Minibinder variants against a Poribacteria polymerase beta nucleotidyltransferase domain-containing protein

Target, the polymerase beta nucleotidyltransferase domain-containing protein from Poribacteria bacterium (possibly a single domain of it): MLLADQPHQELLSNRPHVEKLWEFVDRVLKQKGDEVEFIVLYGSMAKGNWSVGSDYDVLIGLCVDDGKRFIDRLYDYSLLTSAPIDIFAYSQSELDIMFSNFHLTLLESLNHGIVLFDRGRWAEMQKQFKAWKTSGVIEQIPVGWRFKKEQGNTRDN

Starting binder, 91 residues: RKLYELTLKKENQSGSIRIKRILKIEEDDKGKKIIKVRIIIERDEGDDIVQKGHDFEITNRKDLKKLREKIEDPEFLKEVIAYILDILDLN

Modelled complex:
Amino acid sequence: MLLADQPHQELLSNRPHVEKLWEFVDRVLKQKGDEVEFIVLYGSMAKGNWSVGSDYDVLIGLCVDDGKRFIDRLYDYSLLTSAPIDIFAYSQSELDIMFSNFHLTLLESLNHGIVLFDRGRWAEMQKQFKAWKTSGVIEQIPVGWRFKKEQGNTRDN
Amino acid sequence: RKLYELTLKKENQSGSIRIKRILKIEEDDKGKKIIKVRIIIERDEGDDIVQKGHDFEITNRKDLKKLREKIEDPEFLKEVIAYILDILDLN
């Protein structure tokens, strides 16, 4: 389990309104912590190329399948903040599909994301992600990724 | 604020293109709607798949011109534009 209350606080200390990010993370863990597997900051705030008007981009992974529609889950999490935080929360099964299909937002988060909370799944995904990069299964390109077709043969409509 | 993630997939005889969209509708200080869209385009390049993401802010029809530069399939582009225009209520 990784907590972002020490080294990541220093890394993010100059981000606009960063106290609102920490308040959001605290509320998520206090109110919904039983279902949360990881919380990851991605996007410009994670990469360090933000502007004053940038939103925080937060990826939340669940350790359960909660039976909610994607948009209802996002709404429920959005009630925990009034700050400009873009929240995407995915169930356990949705993450399995996204990871096996090299979902761009997930790869972007694995590549540049800052872990705010993790029960262990994000660390496992990071290990596999690094193995994919080392072996050439995936390769970063401008604005995206290249990957071998045999790894992505599970393309569904 | 409203947040959406919608996925549209299209495959045709000349290859496959998958577009995944994240749609966010915001209002500025004057109540003007701003739609933020991420479009993920995947292309079949033989042994490899190439996946690219593109972010747009769309407030009017002119902003849709940038989509024409990224989506080469004219029928799929038409579907994407129609969907965005419906959300924007700019038909």

All structures and outcomes here were computed, and none was checked by experiment.

Variant 1. The swaps were E to M at position 5, D to Q at 48 and K to V at 52. Binder E5 had hydrogen-bonded to target Y90 and H103, D48 had formed salt bridges with target R146 and K148, and K52 had rested against target I141 and V143. Predicted affinity went down, and the starting design was kept. No reliable pose emerged. Losing the polar contacts may have mattered, but no single swap could be blamed.

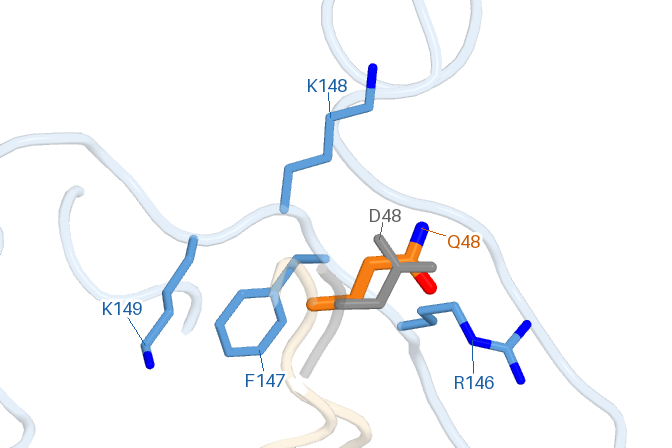
D to Q at binder position 48, with the old side chain in gray, the new one in orange and target R146 to K149 in blue. Here and below, any dashes link polar atoms that lie close in one sampled model; some don't hold up in repeat predictions, and the text doesn't count them.

Variant 2. K to R at position 2 replaced a first-strand lysine with no steady target contact. Modelled engagement was comparable to that of the starting design, which was retained. The arginine formed a salt bridge with target D86 and hydrogen bonds to the backbone of A83 and I85. Binder E5 lost its hydrogen bond to target Y90, possibly offsetting the gain.

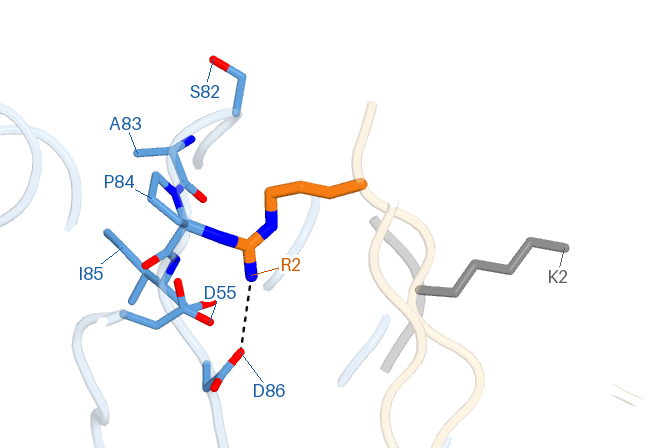
K to R at position 2 near target A83 to D86, with the old binder laid onto the new pose.

Variant 3. K to R at position 2 was combined with E to Y at 26 and K to Y at 52. Binder K2 had lacked steady contacts, E26 had sat near the similarly charged target D55 and D86, and K52 had touched target I141 and V143. The swaps improved predicted affinity, and all were carried forward. In a shifted pose, Y26 hydrogen-bonded to target D86, Y52 lay against V143, and R2 only grazed Y75. Binder K24 gained contacts with target I87 and F88, while G53 lost its backbone bond to V143. Relief of charge repulsion at 26 was a plausible cause, though neither tyrosine was tested alone.

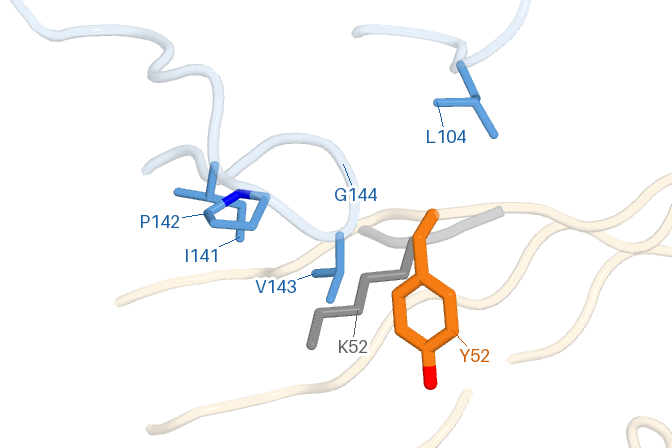
K to Y at position 52, with target L104 and I141 to G144.

Variant 4. Q to Y at position 51 changed the binder's fifth strand. The glutamine had hydrogen-bonded to the backbone of target F102 and L104, touched F147, and paired backbone to backbone with W145. Predicted affinity fell sharply, and the swap was dropped. The complex could not be modelled with confidence. A bulky ring probably could not fit the site or reproduce the amide's hydrogen bonds.

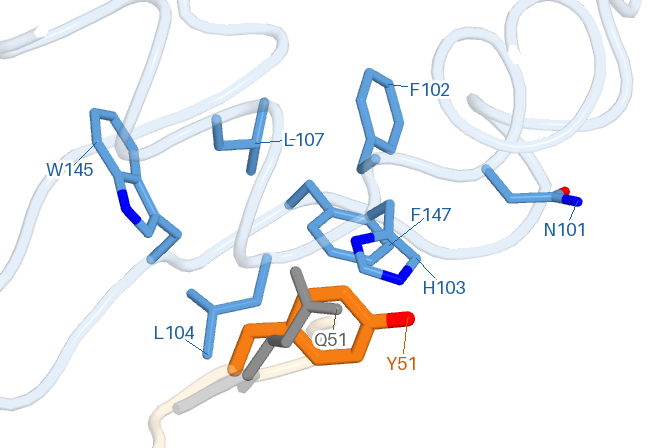
Q to Y at position 51, with target F102, H103, L104, W145 and F147.

Variant 5. I to Y at position 40 replaced a fourth-strand residue that had leaned on target L104. Modelled engagement was reduced relative to the best design so far, still variant 3. The tyrosine kept the L104 contact, reached target H103 and hydrogen-bonded to T105, while binder K24 lost its bond to target I87. Despite its extra contacts, the larger, more polar side chain may have fitted this hydrophobic spot less well.

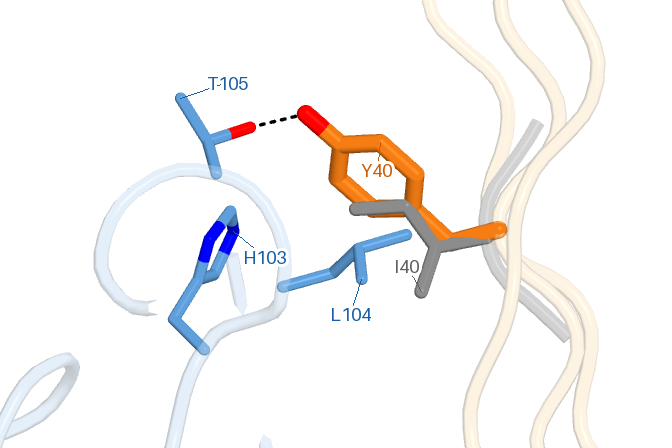
I to Y at position 40, with target H103, L104 and T105.

Variant 6. K to E at position 20 reversed the charge of a third-strand residue that had only brushed target R155 and N157. This left predicted affinity about as it was, and the swap was not kept. The glutamate hydrogen-bonded to target H103. Such a bond may earn little where water competes for both partners.

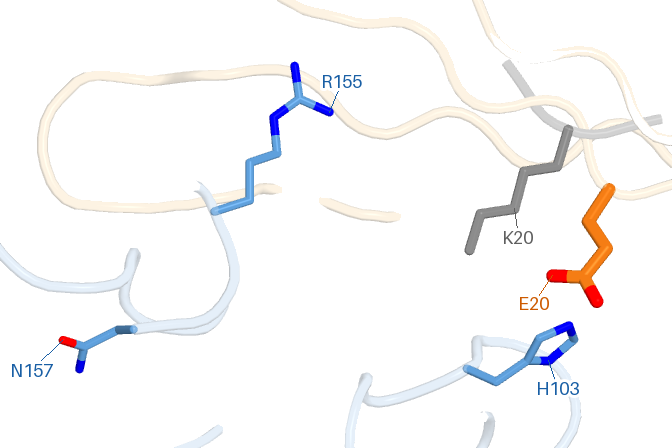
K to E at position 20, with target H103, R155 and N157.

Variant 7. K to R at position 24 altered another third-strand residue. The lysine had formed a salt bridge with target D86, hydrogen-bonded to the I87 backbone and lain against F88. Predicted affinity stayed flat, so the lysine remained. Arginine kept the D86 and F88 contacts without the I87 bond, suggesting that length and positive charge mattered more than that bond.

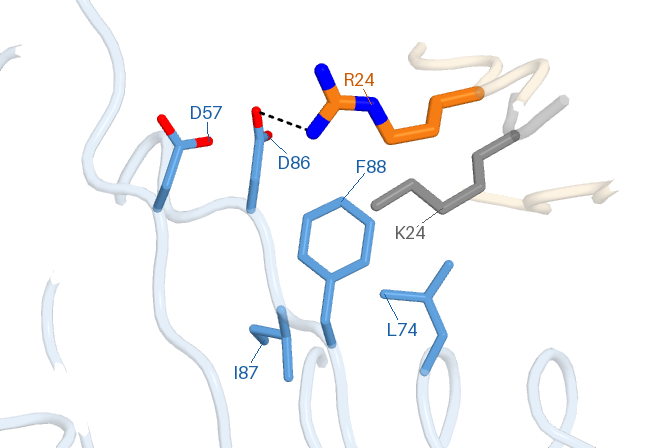
K to R at position 24, with target D86, I87 and F88.

Variant 8. D to E at position 47 lengthened a loop residue whose backbone had hydrogen-bonded to that of target K149. Computed engagement was similar to that of the best design so far, and the swap was set aside. The backbone bond persisted, as expected for a contact that does not use the side chain, although binder D44 stopped resting against K149.

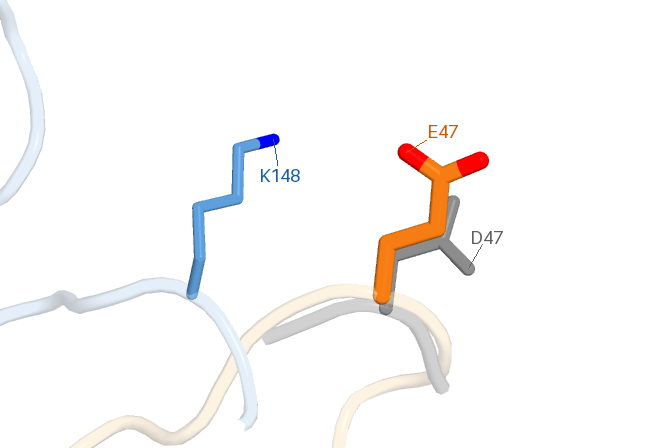
D to E at position 47, with target K148.

Variant 9. L to Y at position 3 replaced a first-strand leucine that had only skimmed target Y75. The swap made little difference to predicted affinity and was not adopted. The tyrosine settled against target I71, L74 and S78 on a helix. The contacts did not explain why this brought no gain.

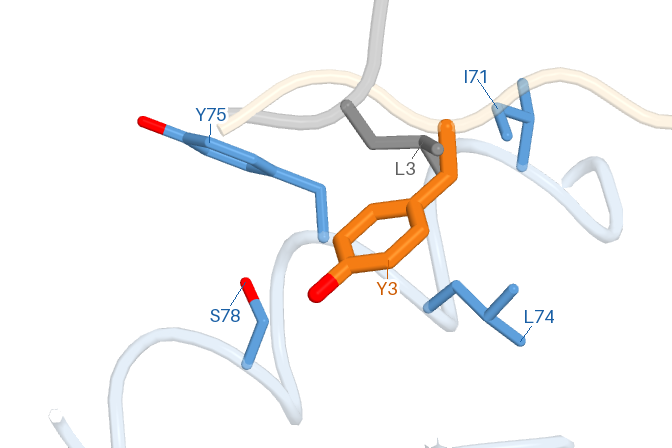
L to Y at position 3 near target I71, L74, Y75 and S78, with the old binder laid onto the new pose.

Variant 10. R to Y at position 1 changed the binder's N-terminal residue, which had made no steady target contact. Predicted affinity rose sharply, and this became the best design so far. The tyrosine lay against target P84 and formed a backbone-to-backbone hydrogen bond with S82. Binder L6 also gained contact with target I71, and binder R38 with target Y42. Aromatic rings pair well with proline, so the swap probably anchored the end of the first strand.

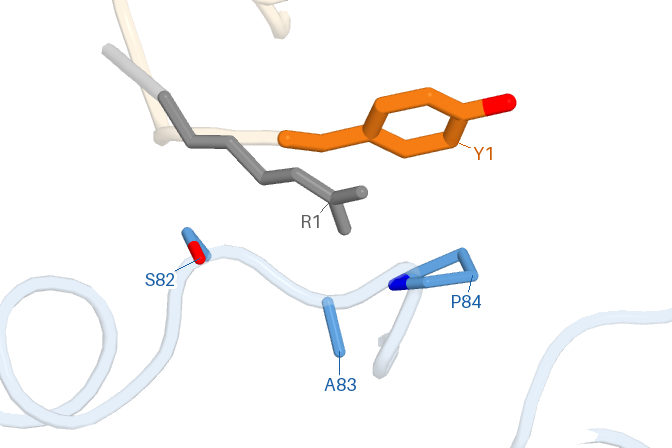
R to Y at position 1 near target S82, A83 and P84, with the old binder laid onto the new pose.

Variant 11. Y to L at position 4 changed a first-strand residue with no steady target contact. Modelled engagement improved relative to variant 10, and the swap was carried forward. The leucine made no steady target contact either, so the interface offered no explanation. It may have suited the binder's own fold better.

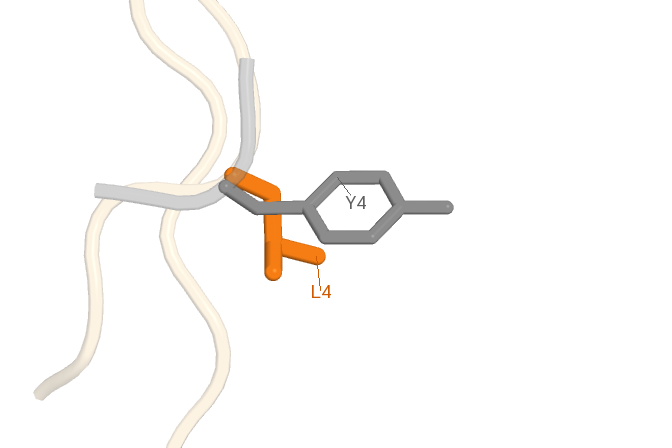
Y to L at position 4, with no target residue close enough to be drawn.

Variant 12. R to F at position 38 changed the fourth strand, where the arginine had hydrogen-bonded to target Y42 and T105 and rested against Y42 and F88. The swap weakened predicted affinity, and variant 11 remained the best design so far. Phenylalanine touched target F88 and D86. It could not replace the hydrogen bonds, and its nonpolar ring was probably a poor neighbor for the aspartate.

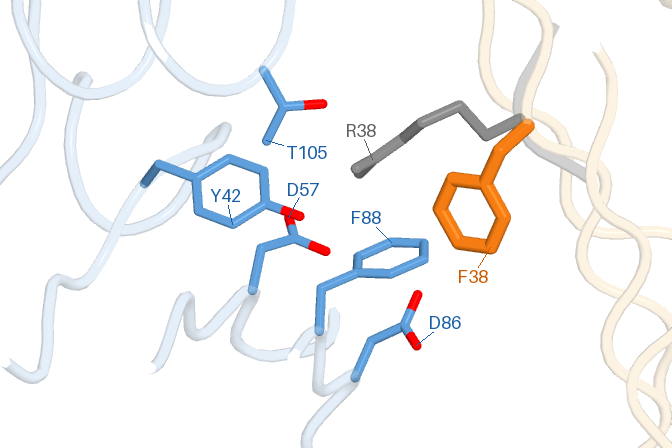
R to F at position 38, with target Y42, D86, F88 and T105.

Variant 13. K to T at position 24 shortened the side chain that had engaged target D86, I87 and F88. Predicted affinity dropped steeply, and the swap was discarded. Threonine made no steady target contact. Together with the tolerated arginine of variant 7, this suggested that the position needed a long, positive side chain to reach D86.

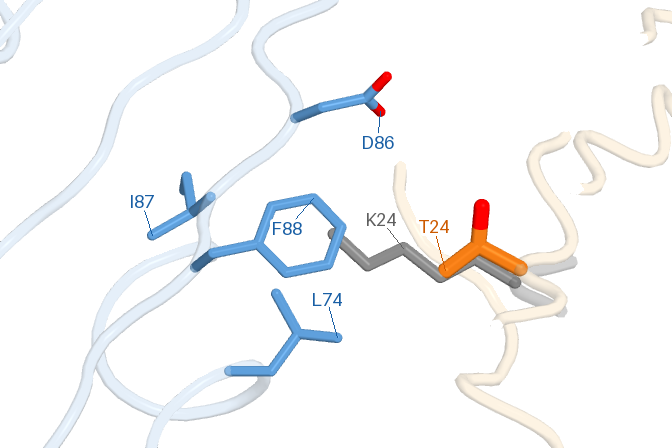
K to T at position 24, with target L74, D86, I87 and F88.

Variant 14. G to P at position 53 replaced a fifth-strand glycine in faint contact with target L104. Modelled engagement was greatly reduced, and the glycine stayed. Proline pressed against L104, and binder R38 gained a salt bridge with target E108 but lost its hydrogen bond to Y42. Binder Y1 lost its bond to target S82, and I22 its contact with F88. The rigid proline probably distorted the strand and unsettled the wider interface.

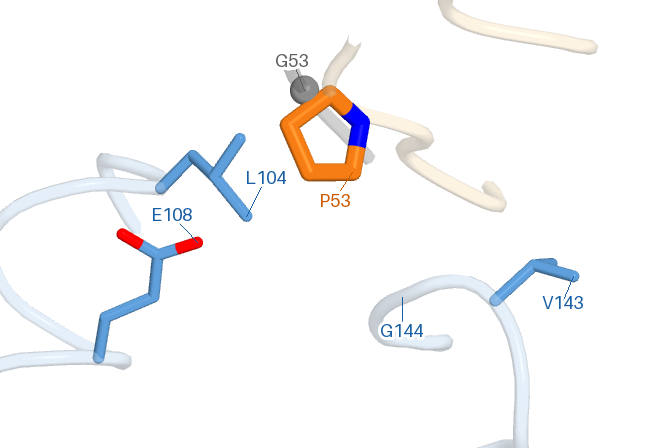
G to P at position 53, with target L104, E108, V143 and G144.

Variant 15. D to E at position 47 was repeated, now on variant 11, where the aspartate still paired its backbone with target K149. The swap left predicted affinity essentially unchanged and was not kept. Glutamate preserved that bond and added a salt bridge with target K148, which may have been too exposed to contribute much.

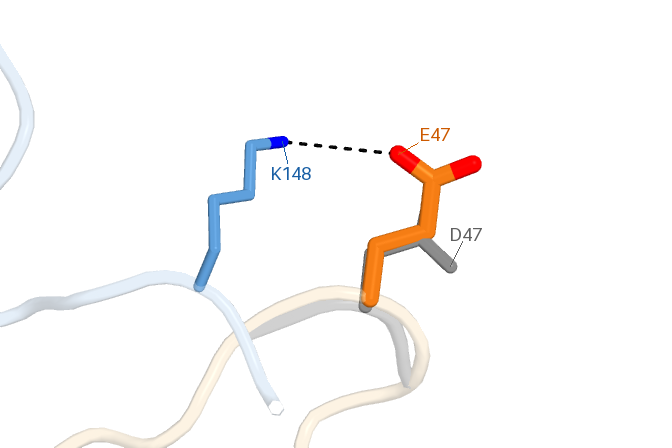
D to E at position 47 in variant 15, with target K148.

The best design overall was variant 11, carrying Y1, R2, L4, Y26 and Y52. It had a confidently modelled interface and was predicted to bind far better than the starting design.

Final binder: YRLLELTLKKENQSGSIRIKRILKIYEDDKGKKIIKVRIIIERDEGDDIVQYGHDFEITNRKDLKKLREKIEDPEFLKEVIAYILDILDLN

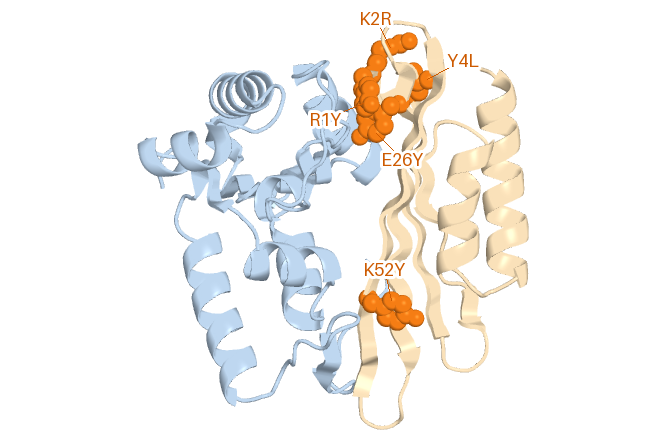
The whole final complex, with the target in pale blue, the binder in pale orange and the side chains that differ from the start as orange spheres.

The predictions favored a tyrosine at binder position 1 against target P84, lysine or arginine at 24 facing target D86, and arginine at 38 for hydrogen bonds to target Y42 and T105. They also favored compact isoleucine at 40 against target L104, and glutamine at 51 for the backbone of target F102 and L104. Leucine at 4 helped without steady target contact, while the tyrosines at 26 and 52 were supported only as part of a combined change.

In the final model, the backbone of binder residues 47, 49 and 51 paired with target K149, F147 and W145. Acidic binder residues 44, 45 and 48 met target R146, K148 and K149, and leucines 3, 6 and 8 covered the target helix around F70 and L74.

The predictions argued against a short, neutral side chain at 24, aromatic replacements at 38, 40 and 51, and proline at 53. Extra contacts at 2, 3, 20 or 47 brought no predicted gain on their own, so preserving the established anchors appeared to matter more than simply adding contacts.